Mutations in a nanobody designed against a bacterial DUF7662 domain-containing protein

A lone histidine, set on a helix among charged and nonpolar neighbours, distinguished the site considered on the target, a bacterial DUF7662 domain-containing protein. The binder was a nanobody (VHH) of 121 residues. All structures and binding effects described here were computed, and none should be taken as an experimental finding.

Target sequence: MSKYDPLRDHLAELGKETLTMTFSEVGRCVGGLPKSSEIHRAWWANEANPHGHVQARAWMDAGYAAEPDMARRRVTFRKVGR

Starting binder sequence: QVQLQESGGGLEQPGGSLRLSCATSGVTSSTIGIGWYRQAPGKQRELVATFLAGITEGYADFVEGRFTISRDNAKNTVYLQMNGLRPEDTAVYYCHAYLHPSGSGGSQKYWGQGTQVTVSS

The predicted pose of the binder on its target:
């Protein structure tokens, strides 16, 4: 069980090809985002790491990849083809 | 003590309109999502529209711009305006709330009793 499970659930249930959310909206969905998510593009990397990237597991388990826009402070989740 | 009570369903003709209402109580600022699902006979329940993170509108693709979710916070009510109704929109429509855990509880999902929408020629 992860604090990011609500994001996984919303992505899976909406089922859209793409969904764009501001960092603020993602934070509201999961109960807050760490500062590193707003500073480091790497926080949004699409490779789950059992010790460090539980957030990526949330969107990847729903079948999505994250495409952050650090300048605009938003992320697009795009459904991956498998 | 979350309570969700739907109203506004009924029988309509194709192309018609209905407005569903969901009276809410016990829904707090920790809301992860609040909105509408539907379930047609023999089908899985599916998301129709929701306020993501309590503020941003999200719609399923099949809505195709025909439905609009809205809310009146003073009345603690969430609405679904349904225009351009089609026979395939026939389903029981459920109000749904998904709340962020507060304290020691996990995330909690709540459902209303449902309101029937029937679209027939």
């Amino acid at each position: 069980m992860s604090k990011y499970d609500p994001l996984r659930d919303h992505l899976a249930e909406l089922g859209k090809e793409t969904l764009t959310m501001t960092f603020s909206e993602v934070g509201r969905c999961v109960g807050g985002l760490p500062k590193s998510s707003e500073i480091h593009r790497a926080w949004w990397a699409n490779e789950a790491n059992p010790h460090g990237h539980v957030q990526a597991r949330a969107w990847m388990d729903a079948g999505y990849a994250a495409e952050p826009d650090m300048a605009r402070r938003r992320v697009t989740f795009r459904k991956v083809g498998r | 003590q979350v309570q969700l009570q739907e109203s506004g369903g009924g029988l309509e003709q194709p192309g018609g309109s209905l407005r569903l209402s969901c009276a809410t109580s016990g829904v707090t600022s920790s809301t992860i999502g609040i909105g509408w699902y539907r379930q047609a006979p023999g089908k899985q329940r599916e998301l129709v529209a929701t306020f993501l993170a309590g503020i941003t509108e999200g719609y399923a693709d099949f809505v195709e711009g025909r439905f609009t979710i809205s809310r009146d916070n003073a009345k603690n009510t969430v609405y679904l305006q349904m225009n351009g109704l089609r026979p395939e929109d026939t389903a029981v429509y459920y109000c749904h709330a998904y709340l962020h855990p507060s304290g020691s509880g996990g995330s909690q999902k709540y459902w209303g009793q449902g309101t029937q929408v029937t679209v027939s020629s």

Residues were numbered sequentially along each chain, without an antibody numbering scheme. Each candidate was made from the running best and compared with it. The starting design, which first held that role, could not be placed reliably on the target.

In summary, L52H, in the binder's CDR2 loop, was a predicted setback. It exchanged an aliphatic side chain for a more polar ring, but neither version had a dependable pose, so no contact could explain the result. Leucine was kept.

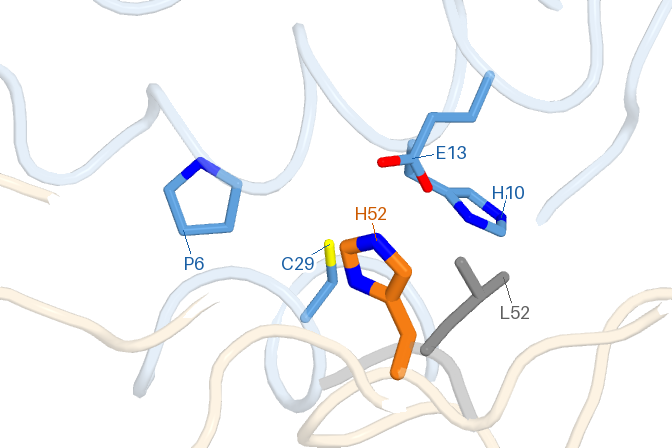
L52H with the old binder laid onto the new pose, showing the old side chain in gray, the new one in orange and target residues P6, H10, E13 and C29 in blue. Throughout, dashed lines are the polar contacts of just the one model drawn; the text goes by what most predictions agree on, which may be fewer bonds.

K109D, in CDR3, could be thought of as a downgrade to predicted binding. The mutation reversed a positive charge. The binder's placement was uncertain both before and after, so a preference for a basic residue here was only a tentative inference.

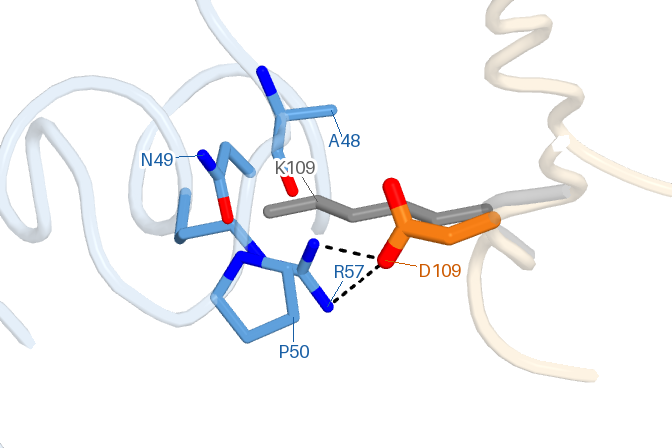
K109D with the old binder laid onto the new pose, beside target residues A48, N49, P50 and R57.

With T31V, in CDR1, modelled binding improved relative to the running best, and the mutation was carried forward. The binder now adopted a well-defined pose, yet its V31 made no consistent contact with the target. Replacing a hydroxyl with a methyl group may have acted indirectly, through the shape of the loop.

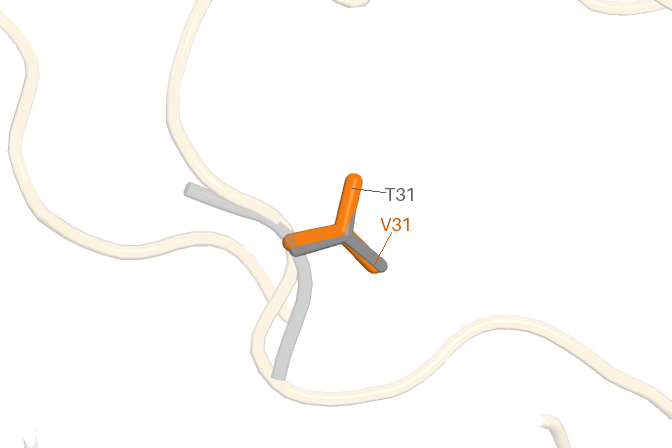
T31V, with no target residue near enough to be drawn.

The computed outcome of Y98N, in CDR3, was a less stable complex. The tyrosine had rested against target P6 and D9 and hydrogen-bonded to D9, whereas the asparagine variant had no reliable pose. Asparagine can form hydrogen bonds too, but it probably lacked the reach and broad ring needed at this helix.

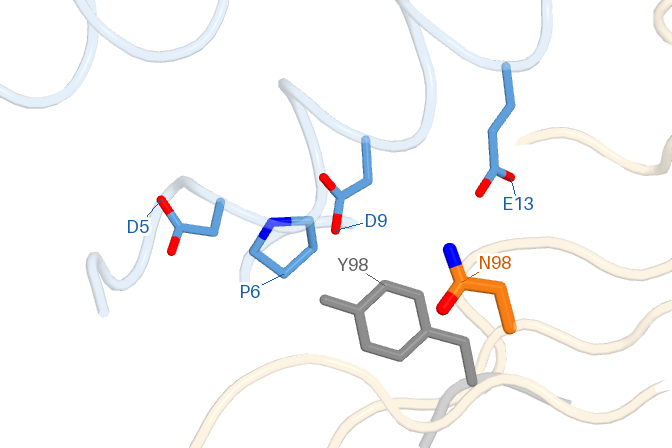
Y98N with target residues D5, P6, D9 and E13.

What Y59Q, in CDR2, did to predicted binding was weaken it. Binder Y59 had made a backbone hydrogen bond to target K16, and with glutamine the pose became uncertain. Glutamine offers the same backbone atoms, so that contact did not explain the loss; the ring may have supported the nanobody's local structure.

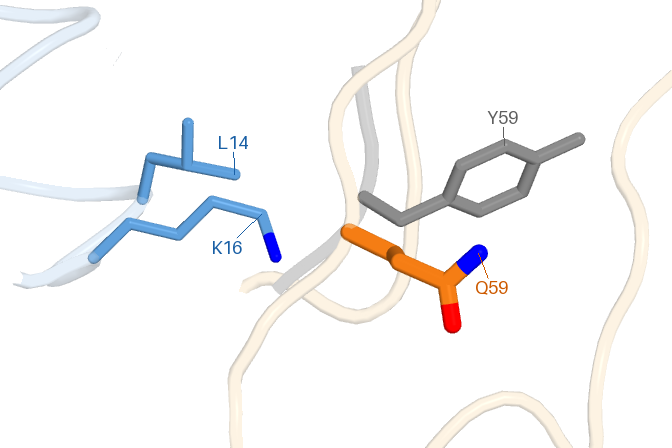
Y59Q with target residues L14 and K16.

For T56R, also in CDR2, predicted affinity improved over the running best. Threonine had touched target E25 and hydrogen-bonded to it. Arginine still lay against E25, but now formed a salt bridge with it and a hydrogen bond to the backbone of target T20, on a strand. Binder A53 also came into contact with E25. A long, positive side chain apparently suited the span between an acidic helix residue and the strand, and R56 was retained.

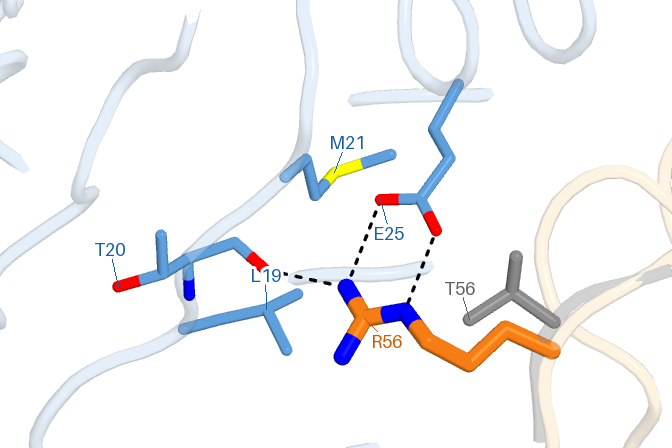
T56R with target residues L19, T20, M21 and E25.

A53P, in CDR2, amounted to a large predicted setback. Alanine had nestled against target E25, R28 and C29 and made a backbone hydrogen bond to R28. With proline, the binder could no longer be placed with confidence. Proline's ring restricts the backbone and plausibly distorted a loop that fitted closely against this helix.

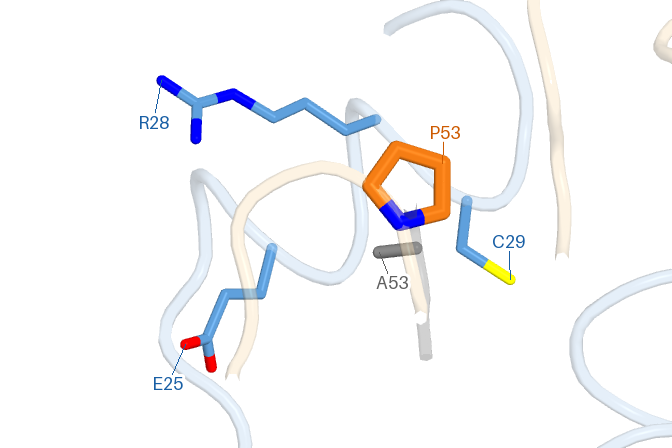
A53P with target residues E25, R28 and C29.

K109R, in CDR3, could be regarded as an upgrade to modelled binding, and it entered the running best. Lysine had formed a salt bridge with target D9, while arginine paired with both D9 and E13. These acidic residues lay about one helical turn apart, a spacing that the broad guanidinium group seemed able to cover. Their charge was also consistent with the earlier result for aspartate at this position.

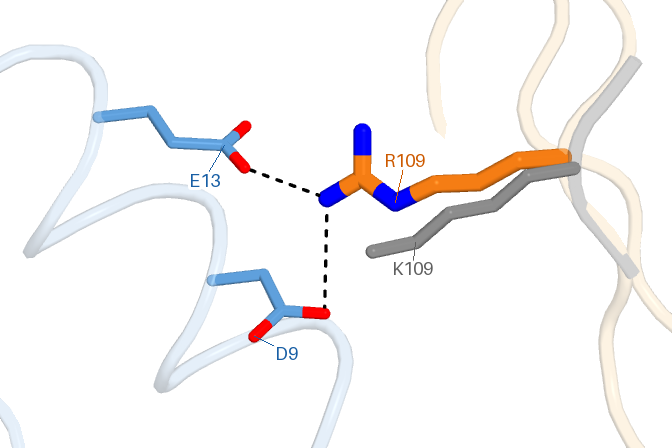
K109R with target residues D9 and E13.

With G33N, in CDR1, computed binding deteriorated relative to the running best. Glycine and asparagine both only grazed target H10, but their neighbours shifted. Binder I32 lost its packing and its backbone hydrogen bond with H10, and binder A53 lost contact with target E25. New contacts from binder I32 to target C29 and from binder H100 to target G31 did not compensate. The added side chain probably disturbed the loop's close approach to the histidine.

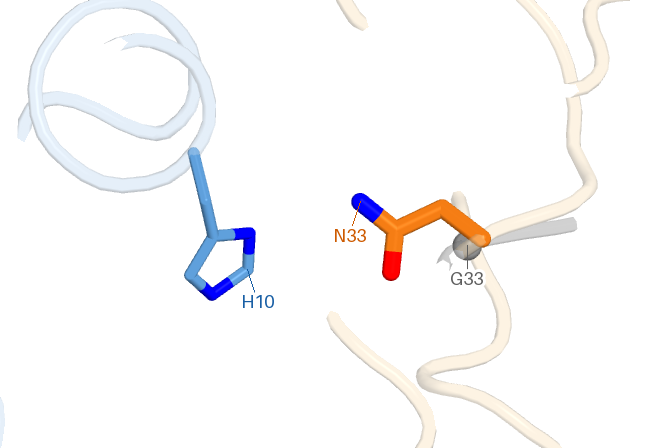
G33N with target residue H10.

The predicted outcome of R56W, in CDR2, was a much less stable complex. Tryptophan lay against target L14 and L19, giving up arginine's interactions with E25 and the T20 backbone. Elsewhere, binder I32 lost its hydrogen bond to target H10, and binder L52 and I55 lost their packing against target M21 and R28, respectively. The bulky ring seemed to gain nonpolar contact at the cost of both charge pairing and the wider fit.

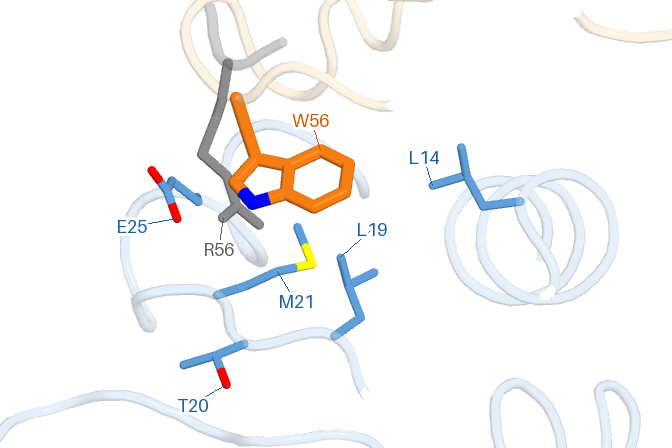
R56W with target residues L14, L19, T20, M21 and E25.

What H100D, in CDR3, did to modelled binding was leave it about as it was. Histidine had hydrogen-bonded to the backbone of target R28 and C29 and leaned on V30. Aspartate merely brushed target G31, while binder I32 gained contact with target C29. The histidine's interactions were presumably either minor or offset, and the mutation was not adopted.

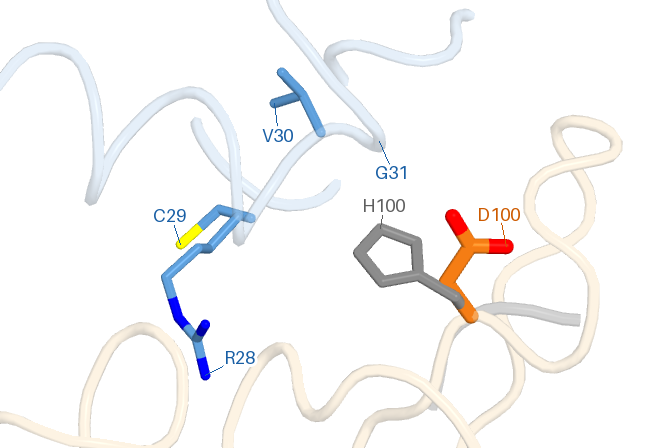
H100D with target residues R28, C29, V30 and G31.

For I55V, in CDR2, predicted affinity was roughly retained from the running best. Isoleucine had packed against target R28, which valine, one carbon smaller, scarcely reached. That extra contact appeared to contribute little, and the running best kept I55.

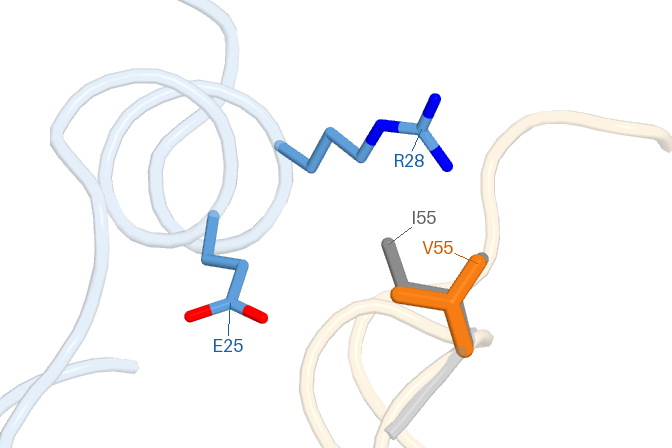
I55V with target residues E25 and R28.

G33L/L52T, spanning CDR1 and CDR2, was in sum a large predicted setback. Binder G33 had lightly touched target H10, and binder L52 had packed against target H10 and M21; the double mutant had no trustworthy pose. Crowding at position 33 and loss of nonpolar surface at position 52 were both plausible causes, but they could not be separated.

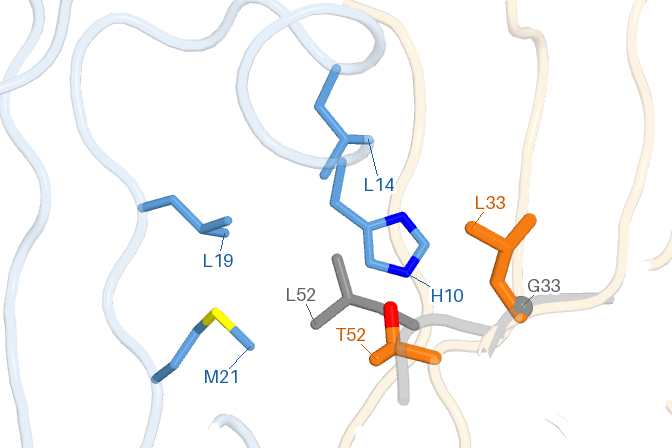
G33L/L52T with the variant laid onto the earlier design's pose, beside target residues H10, L14, L19 and M21.

L52V/Y98H, in CDR2 and CDR3, could be thought of as a severe downgrade to expected binding. Valine kept leucine's contact with target H10 but not with M21. Histidine held no stable contact where tyrosine had engaged target P6 and D9. Binder I32 and R56 also lost packing against target H10 and E25, respectively, and binder R109 lost its salt bridge to target E13. Shortening both side chains seemed to loosen the whole interface, although neither could be blamed alone.

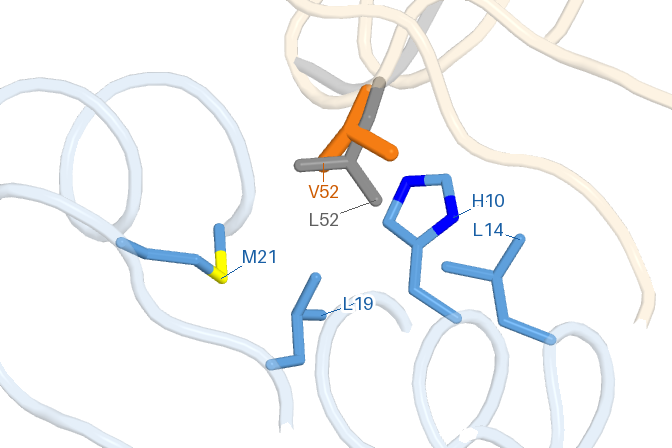
L52V, from the L52V/Y98H candidate, with target residues H10, L14, L19 and M21.

With G33Q/R56H, in CDR1 and CDR2, predicted binding deteriorated sharply relative to the running best. Glutamine formed a hydrogen bond to target H10, which glycine had only grazed, but binder I32 lost its hold on H10, as it had with G33N. Binder H56 preserved the hydrogen bond to the target T20 backbone and the packing against E25, but not the salt bridge, as expected for a mostly uncharged side chain. Binder L52 gained contact with target C29, while binder Y98 lost packing against target D9. Either mutation, or both, may have caused the decline.

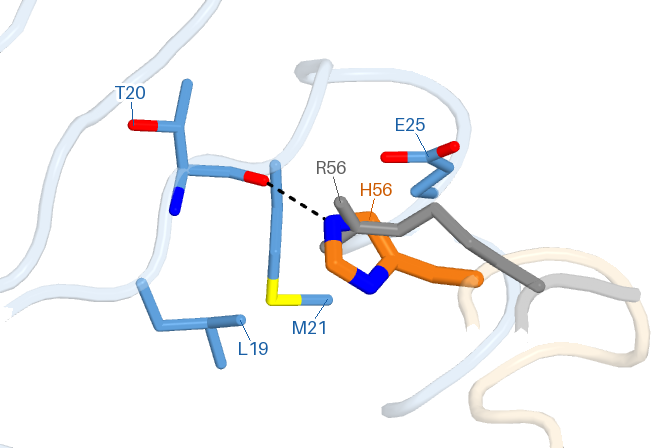
R56H, from the G33Q/R56H candidate, with target residues L19, T20, M21 and E25.

The modelled outcome of G58V/S107F, in CDR2 and CDR3, was a much more stable complex, and both mutations were kept. Glycine had hardly reached target L14, and serine had hardly reached target P6. Valine now packed against L14, and phenylalanine against K3 and P6. Binder I32 also gained contact with target C29. In exchange, binder Y37 and R56 lost packing against target E13 and E25, respectively, and binder H100 lost its hydrogen bond to the target R28 backbone. Filling loosely occupied spaces with nonpolar groups probably outweighed those losses, but each mutation's share was unknown.

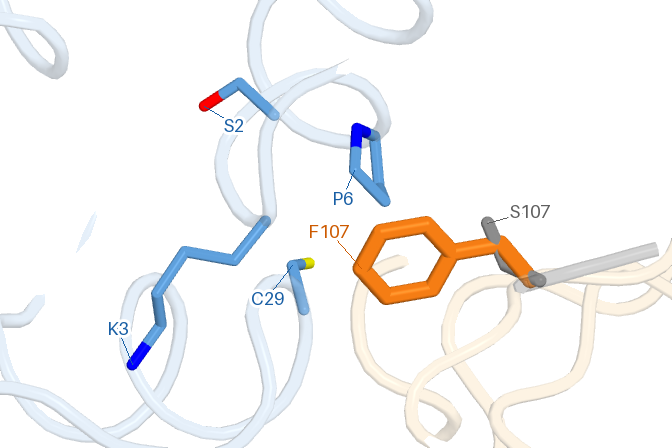
S107F, from the G58V/S107F candidate, with target residues S2, K3, P6 and C29.

The best design overall carried T31V/T56R/G58V/S107F/K109R. It was predicted to bind far better than the starting design, and its interface was modelled with confidence.

Final binder sequence: QVQLQESGGGLEQPGGSLRLSCATSGVTSSVIGIGWYRQAPGKQRELVATFLAGIREVYADFVEGRFTISRDNAKNTVYLQMNGLRPEDTAVYYCHAYLHPSGSGGFQRYWGQGTQVTVSS

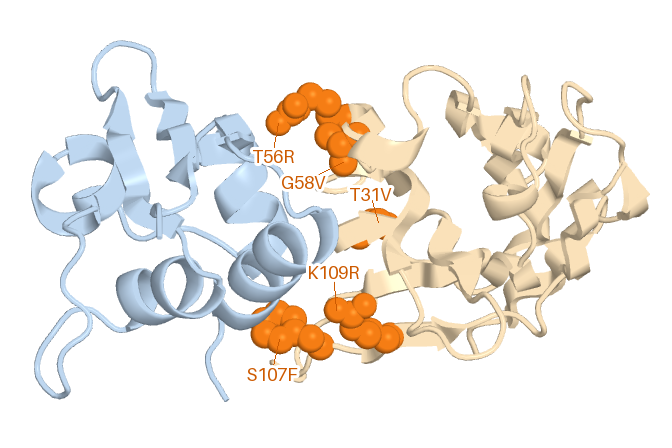
The whole final complex, with the target in pale blue, the binder in pale orange and the side chains that differ from the start as orange spheres.

Taken together, the predictions favored a binder that met the target's acidic helix residues with arginine: R56 for target E25 and the nearby T20 backbone, and R109 for target D9 and E13. They favored nonpolar packing around target H10 from binder I32 and L52, a tyrosine at binder position 98 against target P6 and D9, and, as a pair, binder V58 on target L14 and binder F107 on target K3 and P6. The binder's framework completed the modelled interface, with Y37 hydrogen-bonded to target E13, L47 against target E13 and L14, and D61 paired with target K16. Binder V31 and Y59 were preferred for reasons the contacts did not reveal, while positions 55 and 100 each tolerated the one substitution tried. The predictions argued against adding a side chain at binder G33, placing proline at A53, shortening Y98, making L52 smaller or more polar, or giving up the positive charge at position 56 or 109.